# Antibody substitutions against an archaeal VapC9 PIN-like domain

This site on an archaeal VapC9 PIN-like domain-containing protein posed a problem of mixed chemistry. Leucine, isoleucine and proline side chains lay among arginines, acidic residues and exposed backbone, so an antibody had to cover nonpolar surface without stranding the polar groups around it. All structures and binding outcomes here were computed rather than measured, and they may be mistaken.

Target sequence: MALSAGEPVPDLLIDACGWVAVVDARINIDLEIERTIGPANWILPAQAKEEIERLAKARNDLLLDLLTTRVTVIDSEDGHTDDVLVHLAQRLEAPVLTVDKNLKRRLTAVGCAYLEVVRDRSLRLVD

Starting antibody Fv: VH: QITLKESGPTLVKPTQTLTLTCTFSGFIRNTSLVVFSWIRQPPGKALEWLASINLKGNKYYNPSLKSRLTVTKDTSKNQVVLTMTNMDPVDTATYYCARGRYLLPEYWGQGTLVTVSS VL: DIQMTQSPSSLSTSVGDRVTITCRASQDLGIGVAWYQQKPGKAPKLLIYDIDVLHSGVASRFSGSGSGTDFTFTISSLQPEDVATYFCQQYYRLPLTFGQGTKLEIK

The two are predicted to dock like this:
């Protein structure tokens, strides 16, 4: 089973709130991911995919929904999205794109990295 | 504490191949995000990036020198190795190994001066 | 390749003075700018990354600012141990490129 294709690039886990923040800040996500962690395989837990789809409908925001065409969706473990993201981050040794302060704290506590939204329409890797 | 040490010959004759080894120690968290870079500085001149490698094996080369460079890793020995072919006196420089997140060299070794001369 | 043009090339000033060094990039860098200190015979030491974030263990008298193509490095009150050459570096795109440096001396 391969979660990534071709070359051995890092995985990036995407939290729904992180993607919303990227869209709202008008970040060039491809450029900023490449600048911070390099080419990456984008991975979205099924729970987060449902959140994004619901928010895209509620907001009538097609840019928000376009994420789901670009990711590998993991039919993940049962449980709350944040718990799934922390577990996957540890297992895959992958950073999480998120703006949730509690999730960032939990990721740091277990030695996992995250990408956060910062000034000038940019991302920053925190490890 | 993160440490890096460059080793290899200090004198090389023109046309020979230079092989430099970077030995690293210290705790490495999130190994997929750690990048090692080779950067050189000719005496009195600006730093020049040569090549980078991450611990998953992705490699990046300065296009101006790509045909002469090979970067490899041996994680069992905590080593990153640079090979540079067809050395010339203009390649005389201090060669540094550095480590950091993707494109940002954060921690640098002491460097090793390589002189290329007959 | 992204060129980093640094000014001034050298600077001589007094202890306690404010020091300002600038870099201009040949294209917009987002936040992909860092500043290094290099003392004679030593490796560069990272001081500031992402324009204005101090690297771990770096004194608060060092700061960075700027956006787009114009970036500034500042020492708020020069200390004797700050005698060094200072470089900017971009890590927005490969190849990584560095400014030629500013040699800082004390009068």
């Amino acid at each position: 089973m391969a979660l990534s294709a071709g070359e051995p690039v890092p995985d990036l886990l995407i939290d729904a709130c992180g993607w919303v923040a990227v869209v709202d800040a008008r970040i060039n996500i491809d450029l900023e991911i490449e600048r911070t962690i390099g080419p990456a395989n984008w991975i979205l837990p099924a729970q987060a995919k449902e959140e994004i789809e619901r928010l895209a409908k509620a907001r009538n925001d097609l840019l928000l929904d376009l994420l789901t065409t670009r990711v590998t969706v993991i039919d993940s473990e049962d449980g709350h999205t944040d718990d799934v993201l922390v577990h996957l981050a540890q297992r895959l040794e992958a950073p999480v794109l998120t703006v949730d302060k509690n999730l960032k704290r939990r990721l740091t506590a277990v030695g996992c990295a995250y990408l956060e939204v910062v000034r000038d329409r940019s991302l920053r890797l925190v490890d | 504490q993160i440490t890096l040490k460059e080793s290899g010959p200090t004198l090389v004759k023109p046309t020979q191949t230079l092989t430099l080894t970077c030995t690293f120690s210290g705790f490495i968290r999130n190994t997929s995000l750690v990048v090692f870079s080779w950067i050189r500085q000719p005496p009195g001149k600006a730093l020049e990036w040569l090549a980078s490698i991450n611990l998953k094996g992705n490699k990046y080369y300065n296009p101006s020198l790509k045909s002469r460079l090979t970067v490899t890793k041996d994680t069992s020995k905590n080593q990153v190795v640079l090979t540079m072919t067809n050395m010339d006196p203009v390649d005389t420089a201090t060669y540094y190994c550095a480590r950091g997140r993707y494109l940002l060299p954060e921690y640098w070794g002491q460097g090793t001066l390589v002189t290329v001369s007959s | 390749d992204i060129q980093m043009t640094q000014s001034p090339s050298s600077l001589s000033t007094s202890v306690g003075d404010r020091v300002t060094i600038t870099c201009r990039a040949s294209q917009d860098l987002g936040i992909g700018v860092a500043w290094y200190q290099q003392k004679p015979g030593k490796a560069p030491k990272l001081l500031i990354y992402d324009i204005d974030v101090l690297h771990s263990g770096v004194a608060s008298r060092f700061s960075g600012s700027g956006s787009g193509t114009d970036f500034t490095f500042t020492i708020s009150s020069l200390q004797p141990e700050d005698v060094a050459t200072y470089f900017c570096q971009q890590y927005y795109r490969l190849p990584l490129t560095f400014g030629q440096g500013t040699k800082l001396e004390i009068k």

Antibody residues carry HC or LC for the heavy or light chain, numbered sequentially along each; residues without a chain label belong to the target. Each mutant was compared with the parent, the best design up to that point.

## 1. HC Asn30Lys

HC Asn30Lys, in CDR-H1, was predicted to be damaging. The asparagine had hydrogen-bonded to the target backbone at Gly111, whereas the lysine only grazed Glu93. HC Lys56 picked up packing against Pro10, but this apparently did not make up for the loss of a short, well-placed amide.

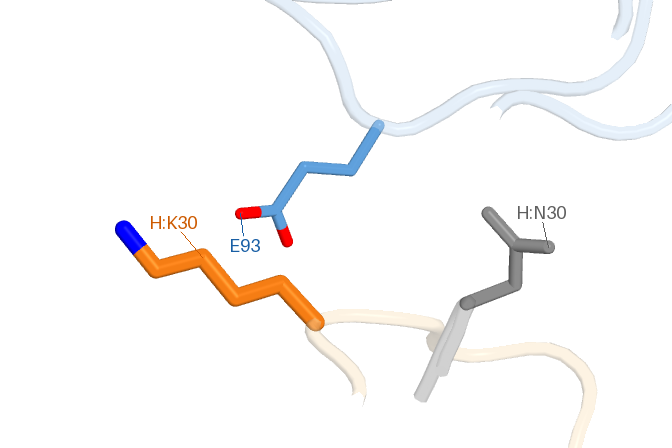
HC Asn30Lys near target Glu93, with the parent laid onto the mutant's pose, the old side chain in gray, the new one in orange and the target in blue. Dashes in these pictures mark polar contacts in a single prediction; some don't hold up in repeat predictions, and the text doesn't count them.

## 2. LC Ile31Tyr

In CDR-L1, LC Ile31Tyr was computed to be highly unfavorable. The isoleucine had rested against target Ser122, and with tyrosine the antibody could not be placed reliably. The ring may have been too bulky, although there were no trustworthy new contacts to confirm that.

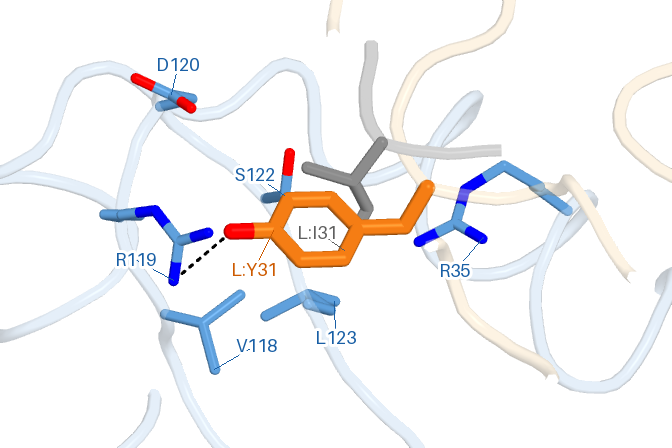
LC Ile31Tyr with target Arg35, Val118, Arg119, Asp120, Ser122 and Leu123.

## 3. HC Arg101Tyr

The CDR-H3 substitution HC Arg101Tyr was predicted to be very harmful. The arginine had made a hydrogen bond to the backbone of target Leu125, and the mutant had no well-defined binding mode. A rigid, neutral ring probably could not reproduce the reach and charge of arginine.

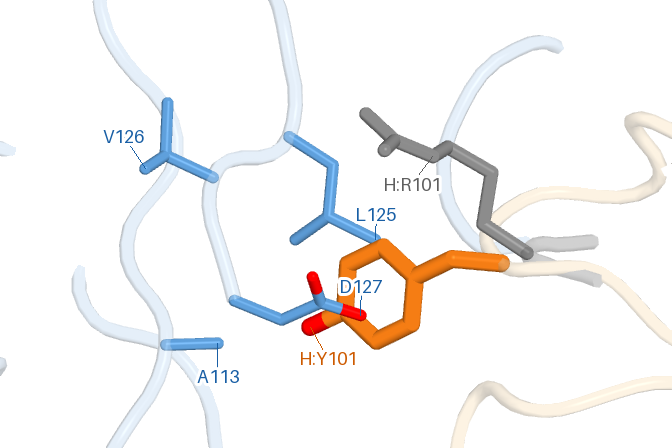
HC Arg101Tyr laid onto the parent's pose, with target Ala113, Leu125, Val126 and Asp127.

## 4. HC Leu33His

HC Leu33His was computed to be unfavorable. This CDR-H1 leucine had covered a nonpolar patch formed by target Ile37, Pro95 and Leu125. Histidine kept only Leu125 of these and added a hydrogen bond to Asp127, while HC Asn30 came against Cys112. The new contacts seemed a poor exchange for the lost hydrophobic packing.

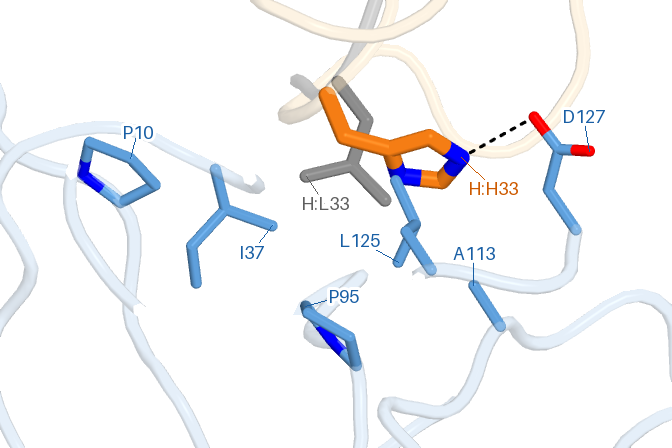
HC Leu33His among target Pro10, Ile37, Pro95, Ala113, Leu125 and Asp127.

## 5. HC Leu103Phe

The prediction for HC Leu103Phe, in CDR-H3, was severely damaging. The leucine had only brushed target Arg35, yet phenylalanine left the arrangement of the complex uncertain. So light a contact did not explain the loss; perhaps the ring crowded the interface or disturbed the loop.

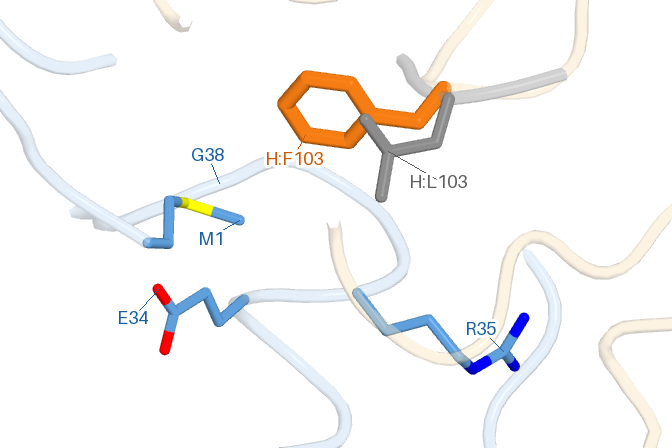
HC Leu103Phe with target Met1, Glu34, Arg35 and Gly38.

## 6. LC Leu29Ile

LC Leu29Ile was predicted to be tolerated, with no real gain, and the parent was retained. Neither isomer made steady contact with the target from this CDR-L1 position. Elsewhere, LC Asp50 gained a salt bridge to Arg35 and LC Tyr92 lost its packing against Leu31, shifts that may have offset each other.

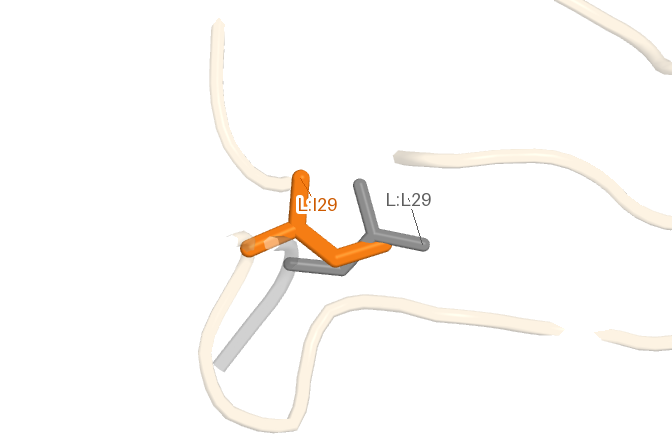
LC Leu29Ile, with no target residue close enough to be drawn.

## 7. LC Asp52Gln

Removing a CDR-L2 charge with LC Asp52Gln was predicted to be harmful. The aspartate's salt bridge to target Arg119 became a neutral hydrogen bond. Since the partner stayed the same, the result suggested that charge pairing mattered here beyond polar contact alone.

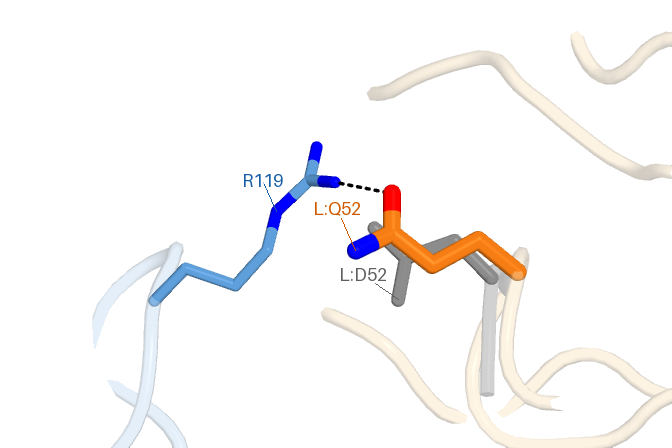
LC Asp52Gln beside target Arg119.

## 8. LC Ile31His

LC Ile31His was computed to be strongly unfavorable. Where isoleucine had packed against target Ser122, histidine gave no dependable model of the complex. Being smaller than tyrosine did not rescue it, which suggested that flat, partly polar rings suited this spot poorly.

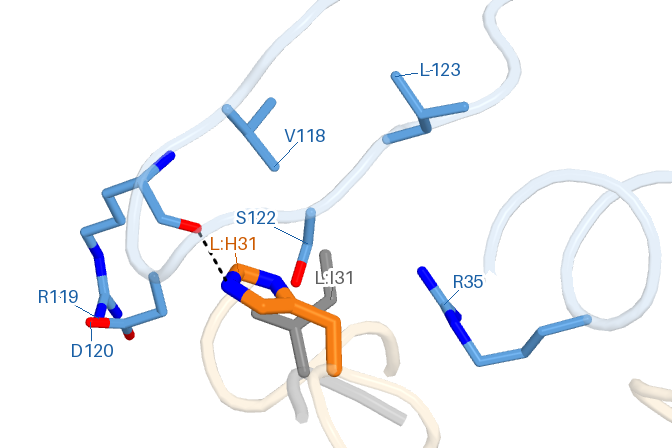
LC Ile31His with target Arg35, Val118, Arg119, Asp120, Ser122 and Leu123.

## 9. HC Ser32Gly

HC Ser32Gly, in CDR-H1, was predicted to be harmless but no better, so it was not kept. The serine's hydrogen bond to the backbone of target Glu93 disappeared, and glycine made only glancing contact with Pro10. That bond may have been worth little, as often happens when water can satisfy the same groups.

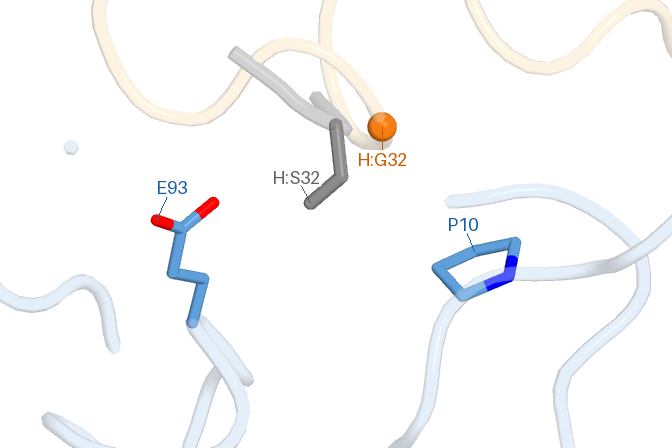
HC Ser32Gly near target Pro10 and Glu93.

## 10. HC Asn58Gly

HC Asn58Gly, in CDR-H2, was predicted to be advantageous, and this mutant became the parent. The asparagine had hydrogen-bonded to the backbone of target Pro8, while glycine merely skimmed Glu7 and Pro8. However, HC Lys56 gained a hydrogen bond to the Val9 backbone and LC Asp50 a salt bridge to Arg35, although LC Tyr92 lost its packing against Leu31. Glycine's small size and backbone freedom may have let the loop settle more comfortably.

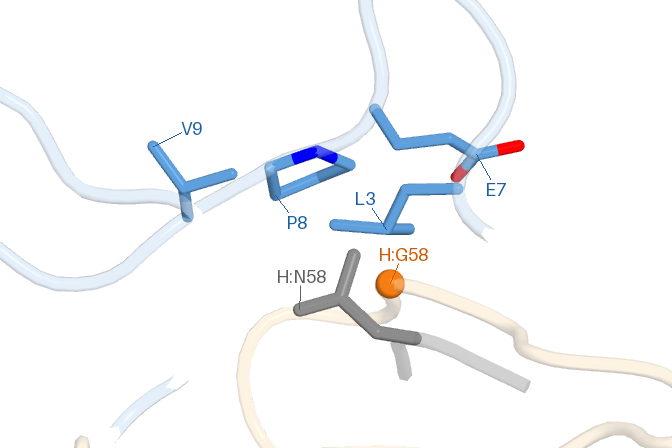
HC Asn58Gly with target Leu3, Glu7, Pro8 and Val9.

## 11. LC Arg93Ile

In CDR-L3, LC Arg93Ile was computed to be neutral and was not carried forward. Both side chains scarcely reached target Leu31, though LC Tyr92 regained its packing there. Trading a charge for a hydrocarbon to so little effect was consistent with a peripheral position.

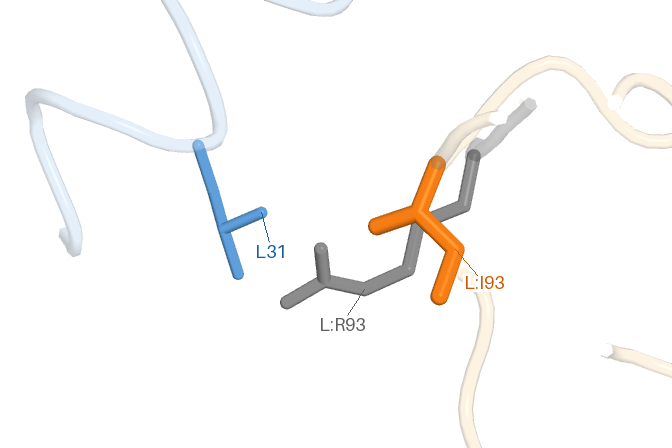
LC Arg93Ile near target Leu31.

## 12. HC Thr31Lys

The CDR-H1 substitution HC Thr31Lys was predicted to be helpful and joined HC Asn58Gly in the parent. Threonine had hydrogen-bonded to target Glu93, which the lysine hardly touched, so direct contacts did not account for the gain. Longer-range attraction to the glutamate was plausible, but no salt bridge appeared.

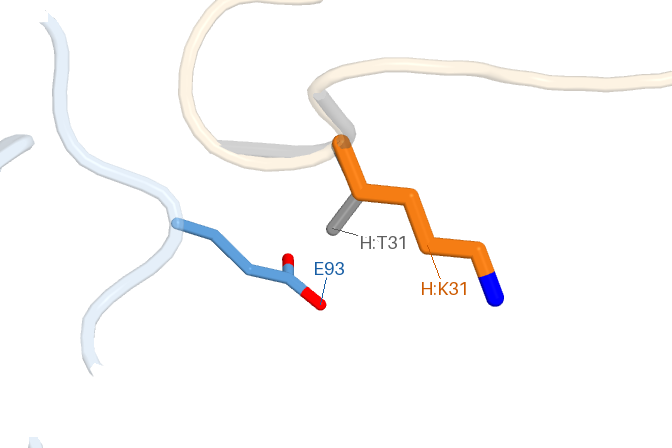
HC Thr31Lys beside target Glu93.

## 13. LC Tyr92Trp

Enlarging a CDR-L3 ring with LC Tyr92Trp was predicted to be tolerated, without enough difference to replace the parent. Tyrosine had leaned on target Leu31, whereas tryptophan lay against Arg35. A backbone-to-backbone hydrogen bond that the parent now had between HC Gly58 and Pro8 was also lost. One aromatic contact seemed roughly as useful as the other.

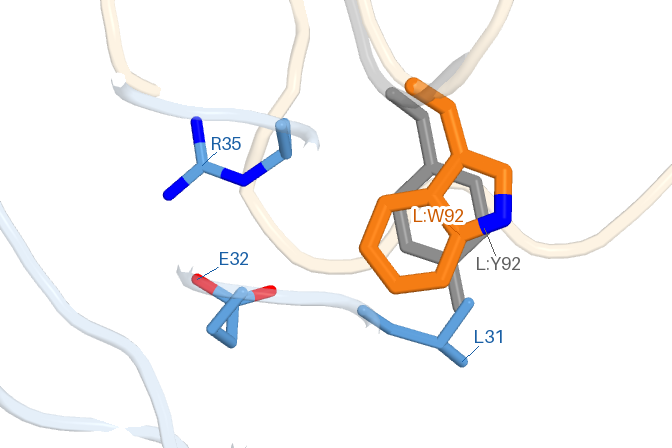
LC Tyr92Trp with target Leu31, Glu32 and Arg35.

## 14. LC Ile31Thr

LC Ile31Thr was predicted to be very damaging. In this parent, isoleucine packed against target Asp120 and Ser122; threonine kept Ser122, lost Asp120 and hydrogen-bonded to Arg35. HC Tyr60 gained packing with Leu3 and LC Tyr92 with Arg35, but Pro8 lost both its packing with HC Lys56 and its backbone bond to HC Gly58. Taken with the two rings, this small polar replacement suggested that both the shape and the nonpolar character of isoleucine mattered.

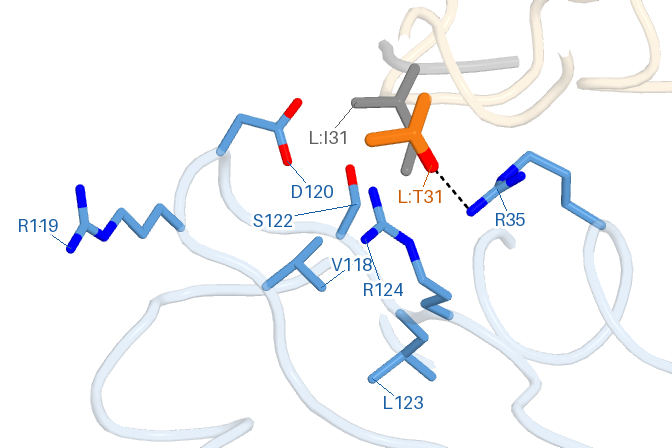
LC Ile31Thr with nearby target residues, including Arg35, Asp120, Ser122 and Arg124.

## 15. LC Ile51Ala

LC Ile51Ala, in CDR-L2, was computed to be favorable and was kept. Both residues made only marginal contact with target Arg119, and the backbone bond from HC Gly58 to Pro8 was lost, so the contacts left the gain unexplained. A smaller side chain may have eased the placement of the flanking LC Asp50 and LC Asp52.

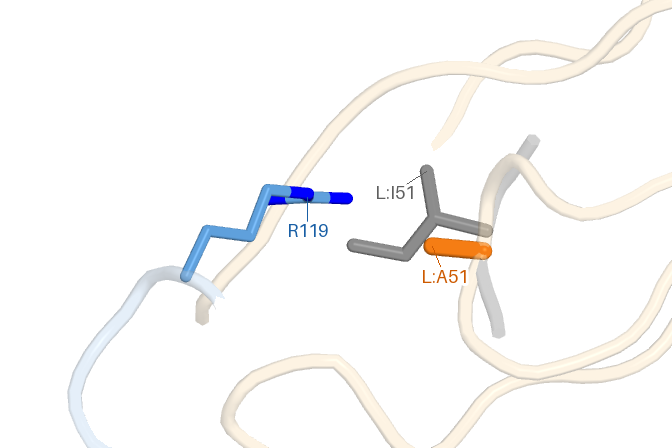
LC Ile51Ala near target Arg119.

## The resulting antibody

The best design was HC Asn58Gly + HC Thr31Lys + LC Ile51Ala. It was predicted to be far better than the starting antibody, and its interface was modelled with confidence.

Final sequence: VH: QITLKESGPTLVKPTQTLTLTCTFSGFIRNKSLVVFSWIRQPPGKALEWLASINLKGGKYYNPSLKSRLTVTKDTSKNQVVLTMTNMDPVDTATYYCARGRYLLPEYWGQGTLVTVSS VL: DIQMTQSPSSLSTSVGDRVTITCRASQDLGIGVAWYQQKPGKAPKLLIYDADVLHSGVASRFSGSGSGTDFTFTISSLQPEDVATYFCQQYYRLPLTFGQGTKLEIK

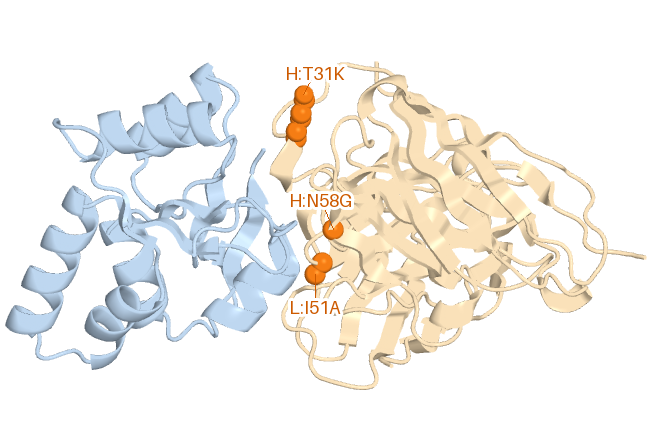
The whole final complex, with the target in pale blue, the antibody in pale orange and the side chains that differ from the start as orange spheres.

## What this target wants from a binder

The predictions favored aliphatic side chains at HC Leu33, over target Pro10, Ile37, Pro95 and Leu125; at LC Ile31, against Asp120 and Ser122; and at HC Leu103, which finally packed against Arg35. Every ring tried at these positions was predicted to be harmful, as was threonine in place of LC Ile31.

Around that packing, they favored complementary charges. In the final model, LC Asp52 paired with Arg119, and HC Arg101 paired with Asp127 while hydrogen-bonding to the Leu125 backbone; the neutral replacement tried for each fared worse. The amide of HC Asn30 was also preferred to lysine. LC Asp50 bridged Arg35 and Arg124, and HC Tyr102 covered Glu34, Ile37, Gly38 and Pro39, but neither was varied, so their importance remained untested.

The computed gains came from residues that touched the target only lightly: the small HC Gly58 and LC Ala51, and the basic HC Lys31. Overall, the predictions favored adjusting these margins while preserving the aliphatic contacts and salt bridges, and disfavored trading either for a new hydrogen bond.